# Shaping a minibinder against a Nitrospirota restriction enzyme domain protein

The target is a protein from Nitrospirota annotated as containing the N-terminal domain of a type I restriction enzyme R protein. The site centres on a helix near the end of the target chain, where exposed hydrophobic side chains lie among arginines, with neighbouring loops and helices forming the rim.

Target sequence: MDEYLSHIGLTQVQRRVVDFLISHKGYSNEDIEVNREFKIDLLDASFNARADIALKIEGKIFCIIKCVMNSLESWERHSIAFGRVVESYQIPYAIITDSENARVLDVVEGKLISEGLDSIPSRTDARKFINEKAFSPYSKEKAEREKRILYAFDAIGCSTNLD

Starting binder, a helical minibinder of 92 residues: GKEEEISEDRREWVKKLKKKLEQMIFIISRLMDISDEEKDEARSFKQLVEQRVRRLERKDKSDDETFEKAIKQFKKEAKEFFNEFVDEVDED

The two are predicted to dock like this:
Amino acid sequence: MDEYLSHIGLTQVQRRVVDFLISHKGYSNEDIEVNREFKIDLLDASFNARADIALKIEGKIFCIIKCVMNSLESWERHSIAFGRVVESYQIPYAIITDSENARVLDVVEGKLISEGLDSIPSRTDARKFINEKAFSPYSKEKAEREKRILYAFDAIGCSTNLD
Amino acid sequence: GKEEEISEDRREWVKKLKKKLEQMIFIISRLMDISDEEKDEARSFKQLVEQRVRRLERKDKSDDETFEKAIKQFKKEAKEFFNEFVDEVDED
């Protein structure tokens, strides 16, 4: 049953992005996880959040990527919340892309840094960032709100087989 | 047959969606430090969700294109509302 109305498109977008990362940005397969799940515990619920792509250097996730068909801007707040709360530290970069364009976000500051596929950090850039930055946890007292925002995006349209 | 199987799959999908949205509404209503205006907006969102779920339930025997279009429209409207809601909450 094809209940999964856009899953083929997201899989295609995801594949194109992985190919781009490898062919144009210097990443290897070992740097890239696809469909990486994180268990998120709220005070009164739990759920799994999924990163379409996670970029790692030396075992540390420095970037998560959401692959969408359109409306990149409408996913910025979701991606910021995601990067703030899914690990024990804030993942510094979040990217939203449809494989033609990209919006690169600073998770810590909650701001757009740059646009375009060419602005996606290269592996060399990533190593420099990791050597220069301390990855700190998000505020424990603010984390519950971010997790609830993330949960709400999941309920609306982040169910795997509905988008 | 195949038509009955598709309808049962859609009915189950709508049931899951309804449950997730009810949980989401419960979670949103417990966001810390939201104003009375924001609570009223969450109530309005609940009404939108209930209305759209009823429409989806009525379309469970429609053709695939009509059902798919209804789902996409619902997700678009819900996401737009939630982004506006969060923007307002962030400003507080």

Every structure and binding outcome here comes from prediction, and none has been measured.

In the starting model, the binder's first and third helices lie against the target's Ile149, Ala152, Phe153 and Ile156. Around this greasy patch, the binder forms salt bridges with the target's Asp44, Arg77, Arg145 and Asp154.

## 1. F45V

Phe45, in the binder's second helix, only grazes the target's Ile156. Carrying F45V, the modelled complex appears far less stable than the starting one. No reliable binding arrangement emerges. So slight a contact hardly explains this, and the ring may instead be needed to pack the binder's own helices.

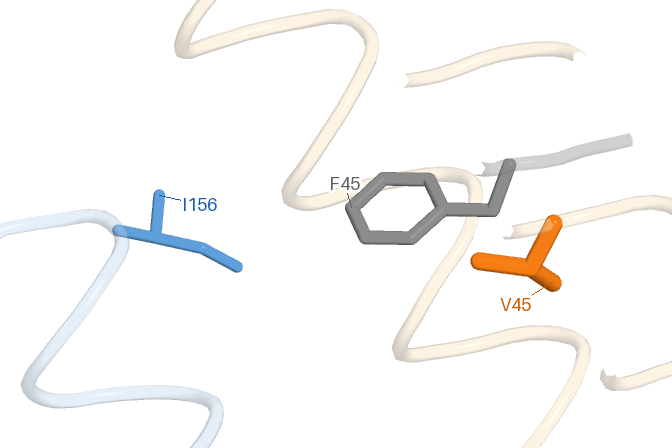
F45V beside the target's Ile156, with the old side chain gray, the new one orange and target residues blue. Dashes in these pictures mark polar contacts in a single prediction; only those that persist from model to model count as bonds in the text.

## 2. F45Y

F45Y keeps the ring that brushes the target's Ile156 and adds a hydroxyl. Per the model, it probably impairs recognition severely. Again the binder finds no convincing placement. With valine and tyrosine both faring badly, the position seems to need bulk that is entirely nonpolar.

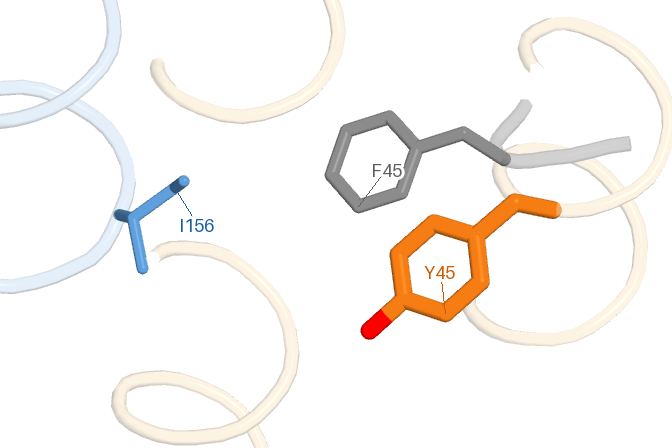
F45Y near the target's Ile156, with the variant superposed on the earlier design's pose.

## 3. R30I

The binder's Arg30, late in the first helix, forms a salt bridge with the target's Asp44. Applied to this binder, R30I is predicted to be highly detrimental. The docking becomes uncertain. Isoleucine has neither the charge nor the reach to pair with the aspartate, so an anchor at the rim is probably lost.

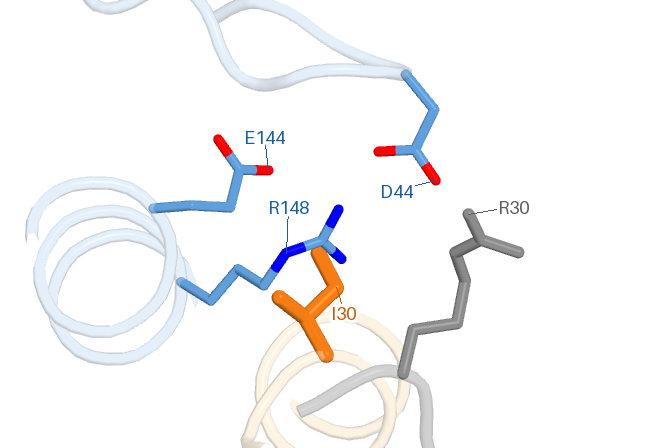
R30I with the target's Asp44, Glu144 and Arg148, the variant overlaid on the earlier design's pose.

## 4. L17W

Leu17, in the binder's first helix, makes only glancing contact with the target's Ala155. In terms of predicted binding, L17W is a large step backward. The model cannot settle on a complex. An indole may simply be too big here, crowding either the target or the binder's own core.

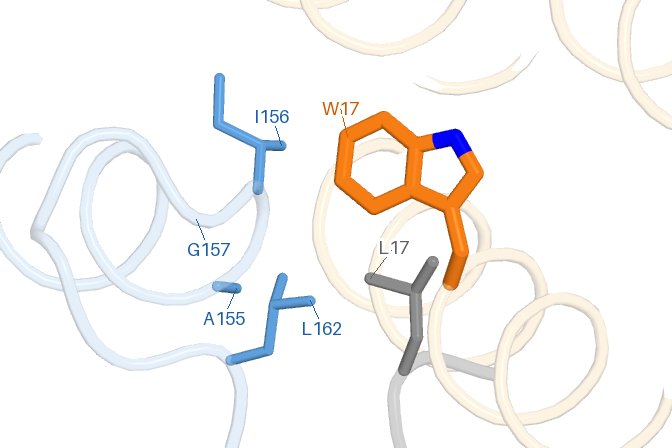
L17W with the target's Ala155, Ile156, Gly157 and Leu162.

## 5. E5V

Glu5, near the binder's N-terminus, has no lasting contact with the target. As far as computed binding goes, E5V is detrimental. The placement is unreliable here too, and the contacts offer no explanation. Valine's poor helix propensity might unsettle the start of the first helix.

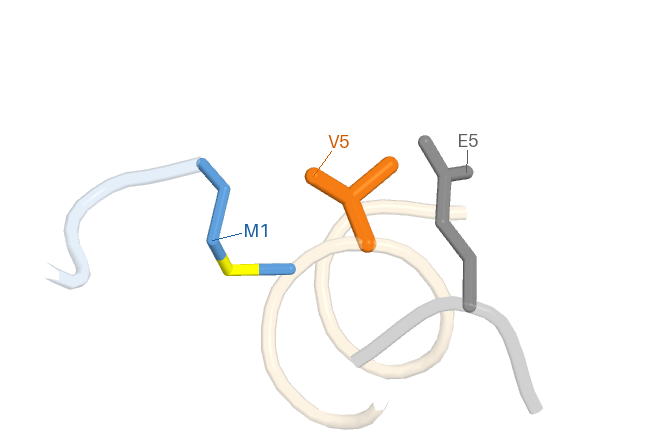
E5V near the target's Met1, with the variant laid over the earlier design's pose.

## 6. K72Y

Lys72, in the binder's third helix, does not consistently touch the target. With K72Y, the binder is predicted to bind more tightly than the starting design. Tyr72 hydrogen-bonds to the target's Asn70. Elsewhere, the binder's Leu31 gains packing on the target's Arg145, while its Glu68 leaves the target's Leu5. A rigid ring probably presents a polar tip more steadily than a flexible lysine. This variant becomes the best design so far.

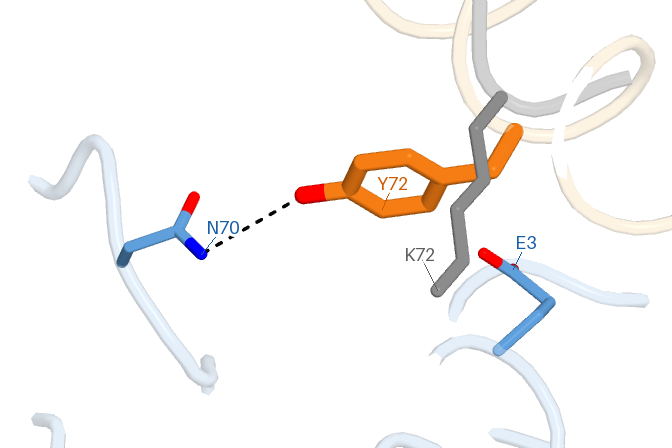
K72Y with the target's Glu3 and Asn70.

## 7. L31V

Leu31, in the loop after the binder's first helix, lies against the target's Arg145 and Arg148. Carrying L31V, the predicted complex appears much less stable than the best design so far. Val31 reaches only Arg148. The binder also loses the hydrogen bond from Tyr72 to the target's Asn70 and the backbone hydrogen bond between Ile27 and the target's Arg148. A short, β-branched side chain seems unable to span the arginine stems, which may loosen the wider fit.

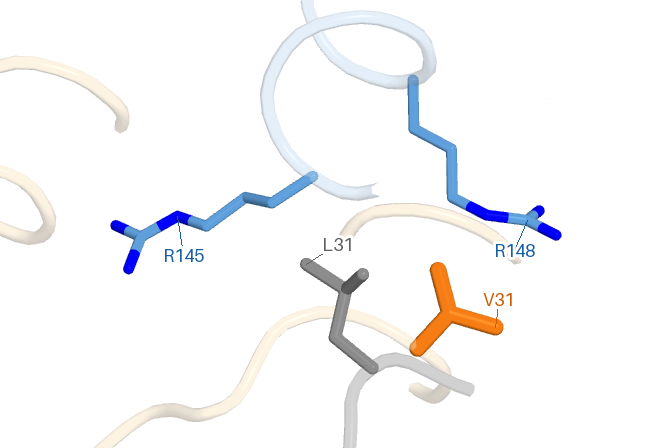
L31V against the target's Arg145 and Arg148.

## 8. K20R

At this stage Lys20, in the binder's first helix, rests on the target's Ala155. Per the model, K20R probably enhances recognition. Arg20 keeps that packing and adds a hydrogen bond to the Ala155 backbone, while the binder's Leu21 now meets the target's Ile156. The target's helix ends here, and a guanidinium is well suited to the carbonyls that a helix C-terminus leaves exposed. K20R is carried forward with K72Y.

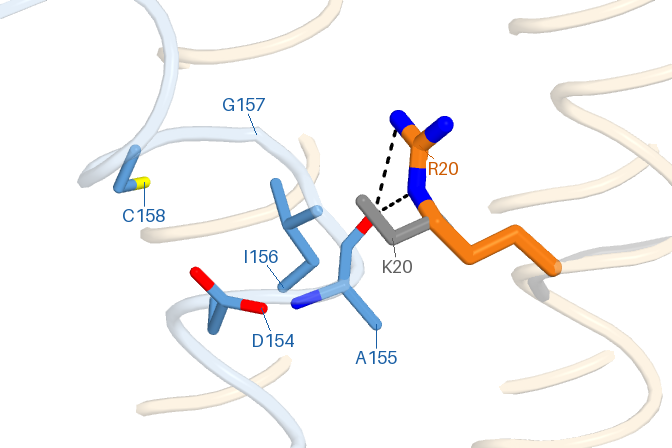
K20R beside the target's stretch from Asp154 to Cys158.

## 9. I25M+K79R

Ile25, in the binder's first helix, makes no persistent target contact. Lys79, in the third, hydrogen-bonds to the target's Ser74 and packs against its Trp75 and Phe153. Applied together, I25M+K79R is predicted to be beneficial.

Met25 also stays clear of the target, and Arg79 keeps the lysine's partners. The binder's Trp13 gains contact with the target's Leu162. Its Met24 moves from the target's Tyr151 to Ile156, which its Leu21 no longer touches. Arginine may suit the aromatic neighbours, or methionine may adjust internal packing, but the effects cannot be separated. Both substitutions join the best design so far.

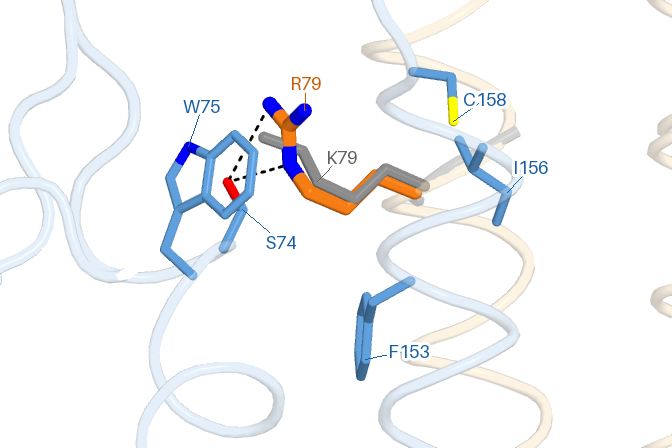
K79R with the target's Ser74, Trp75, Phe153, Ile156 and Cys158.

## 10. Q23R+F45Y

The binder's Gln23, in the first helix, now just skims the target's Tyr151, and its Phe45 still grazes the target's Ile156. In terms of modelled binding, Q23R+F45Y falls far behind the best design so far.

Arg23 packs on Tyr151 and engages the target's Asp44 through both a salt bridge and a backbone hydrogen bond. However, Tyr45 has no stable target contact, and the binder shifts. F45Y did badly alone and is the likelier cause, though Q23R is untested by itself. Attractive new contacts evidently do not guarantee a better complex.

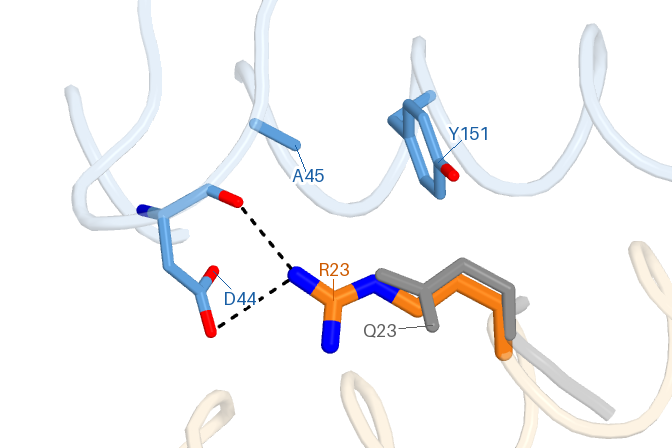
Q23R with the target's Asp44, Ala45 and Tyr151.

## 11. K75L

Lys75, in the binder's third helix, lies on the target's Gly157 and hydrogen-bonds to the backbone of its Cys158. As far as predicted binding goes, K75L is strongly detrimental. Leu75 packs on the target's Leu162 instead. The binder's Trp13, Arg20 and Ile27 also lose packing on the target's Thr160, Cys158 and Leu42, respectively. Exposed backbone here probably needs a hydrogen-bond donor, which leucine's side chain cannot supply.

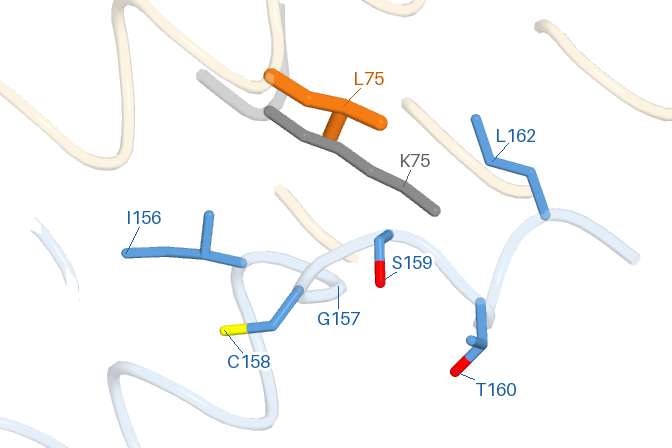
K75L beside the target's Ile156 through Thr160 and Leu162.

## 12. D90E

Asp90, just beyond the binder's third helix, pairs with the target's Arg77. With D90E, the binder is expected to bind about as tightly as before. Glu90 keeps the salt bridge but approaches the like-charged Glu146 of the target, and the binder's Val89 loses its backbone hydrogen bond to the target's Arg145. Either acid seems to serve, with nothing gained from extra length. Asp90 stays.

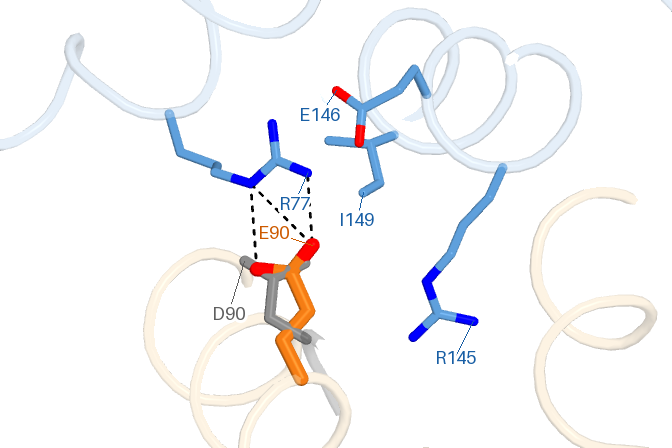
D90E with the target's Arg77, Arg145, Glu146 and Ile149.

## 13. L31E

In the best design so far, the binder's Leu31 nestles against the target's Leu43, Glu144 and Arg148. Carrying L31E, the computed complex appears about equally stable. Glu31 lies along the target's Arg145 and Arg148 and forms a salt bridge with the latter. Unlike valine, it has reach, and the ion pair may offset lost hydrophobic contact. The packing losses at the binder's Trp13, Arg20 and Ile27 seen with K75L recur, so they are unlikely to explain that variant's decline by themselves. Leu31 is retained.

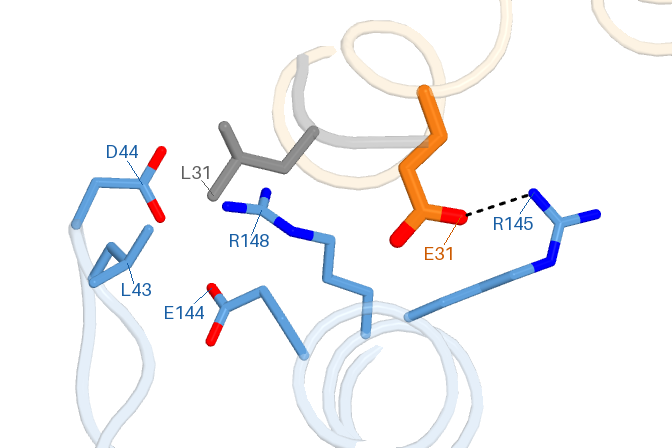
L31E with the target's Leu43, Asp44, Glu144, Arg145 and Arg148.

## 14. F82W

Phe82, in the binder's third helix, sits on the central patch formed by the target's Ile149, Ala152, Phe153 and Ile156. Per the model, F82W probably weakens recognition greatly. Trp82 keeps all those partners and even hydrogen-bonds to the Ile149 backbone, so the local contacts do not account for the drop. The larger ring may strain a space that phenylalanine already fills.

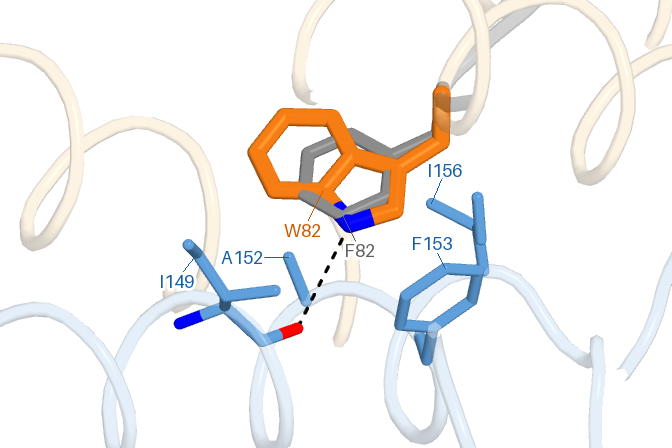
F82W on the target's Ile149, Ala152, Phe153 and Ile156.

## 15. R20E

The binder's Arg20 hydrogen-bonds to the backbone of the target's Ala155 and packs against that residue and Cys158. Applied to this binder, R20E is predicted to be very damaging. Glu20 touches only the target's Ser159, the binder slips into a different position, and its Lys75 leaves the target's Gly157. A carboxylate cannot donate to backbone carbonyls and is probably repelled by the helix end, which fits the order of arginine, then lysine, then glutamate.

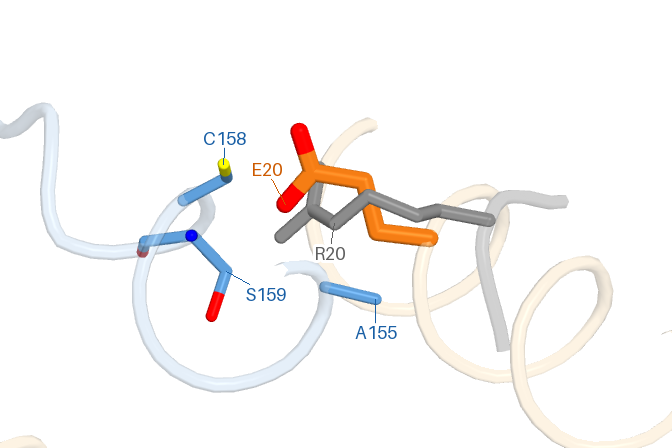
R20E with the target's Ala155, Cys158 and Ser159.

## 16. R79E

The binder's Arg79 hydrogen-bonds to the target's Ser74 and lies against its Trp75 and Phe153. In terms of predicted binding, R79E is a major step backward. No trustworthy complex is found. Lysine and arginine both work here, which suggests that this aromatic surface favours a long, positive side chain over a shorter acid.

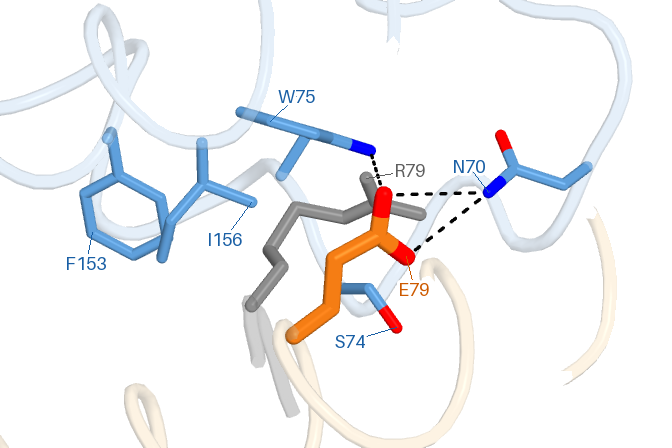
R79E with the target's Asn70, Ser74, Trp75, Phe153 and Ile156.

## The best design and what the target wants

The best design overall is variant 9, which carries K20R+I25M+K72Y+K79R. It is predicted to bind far better than the starting design, with a confidently modelled interface.

Final binder sequence: GKEEEISEDRREWVKKLKKRLEQMMFIISRLMDISDEEKDEARSFKQLVEQRVRRLERKDKSDDETFEKAIYQFKKEAREFFNEFVDEVDED

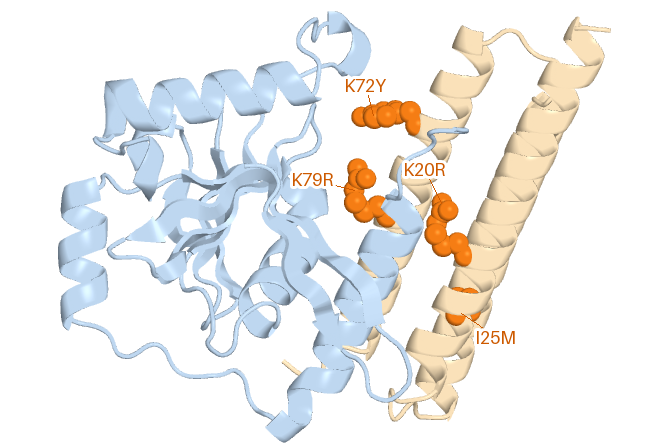
The whole final complex, with the target pale blue, the binder pale orange and the side chains that differ from the start as orange spheres.

The predictions favour a snug hydrophobic centre. The binder's Met24, Ile28, Ala78, Phe82 and Val86 together cover the target's Ile149, Ala152, Phe153 and Ile156, with phenylalanine preferred to tryptophan at 82. The binder's Phe45 and Leu17 are best left alone, although they hardly touch the target.

Around that centre, the models favour long, positive side chains on the binder. Arg20 and Lys75 bond to backbone where the target's helix ends, Arg30 pairs with the target's Asp44, and arginine or lysine at 79 meets the target's Ser74 and nearby rings. The binder's Tyr72 extends the rim with hydrogen bonds to the target's Asn70 and, in the final model, Glu3. Facing the target's arginines, binder position 90 accepts either acid, and position 31 accepts leucine or glutamate.

The predictions argue against acids at binder positions 20 and 79, hydrophobic replacements at 30 and 75, valine at 5 or 31, and extra bulk at 17 and 82.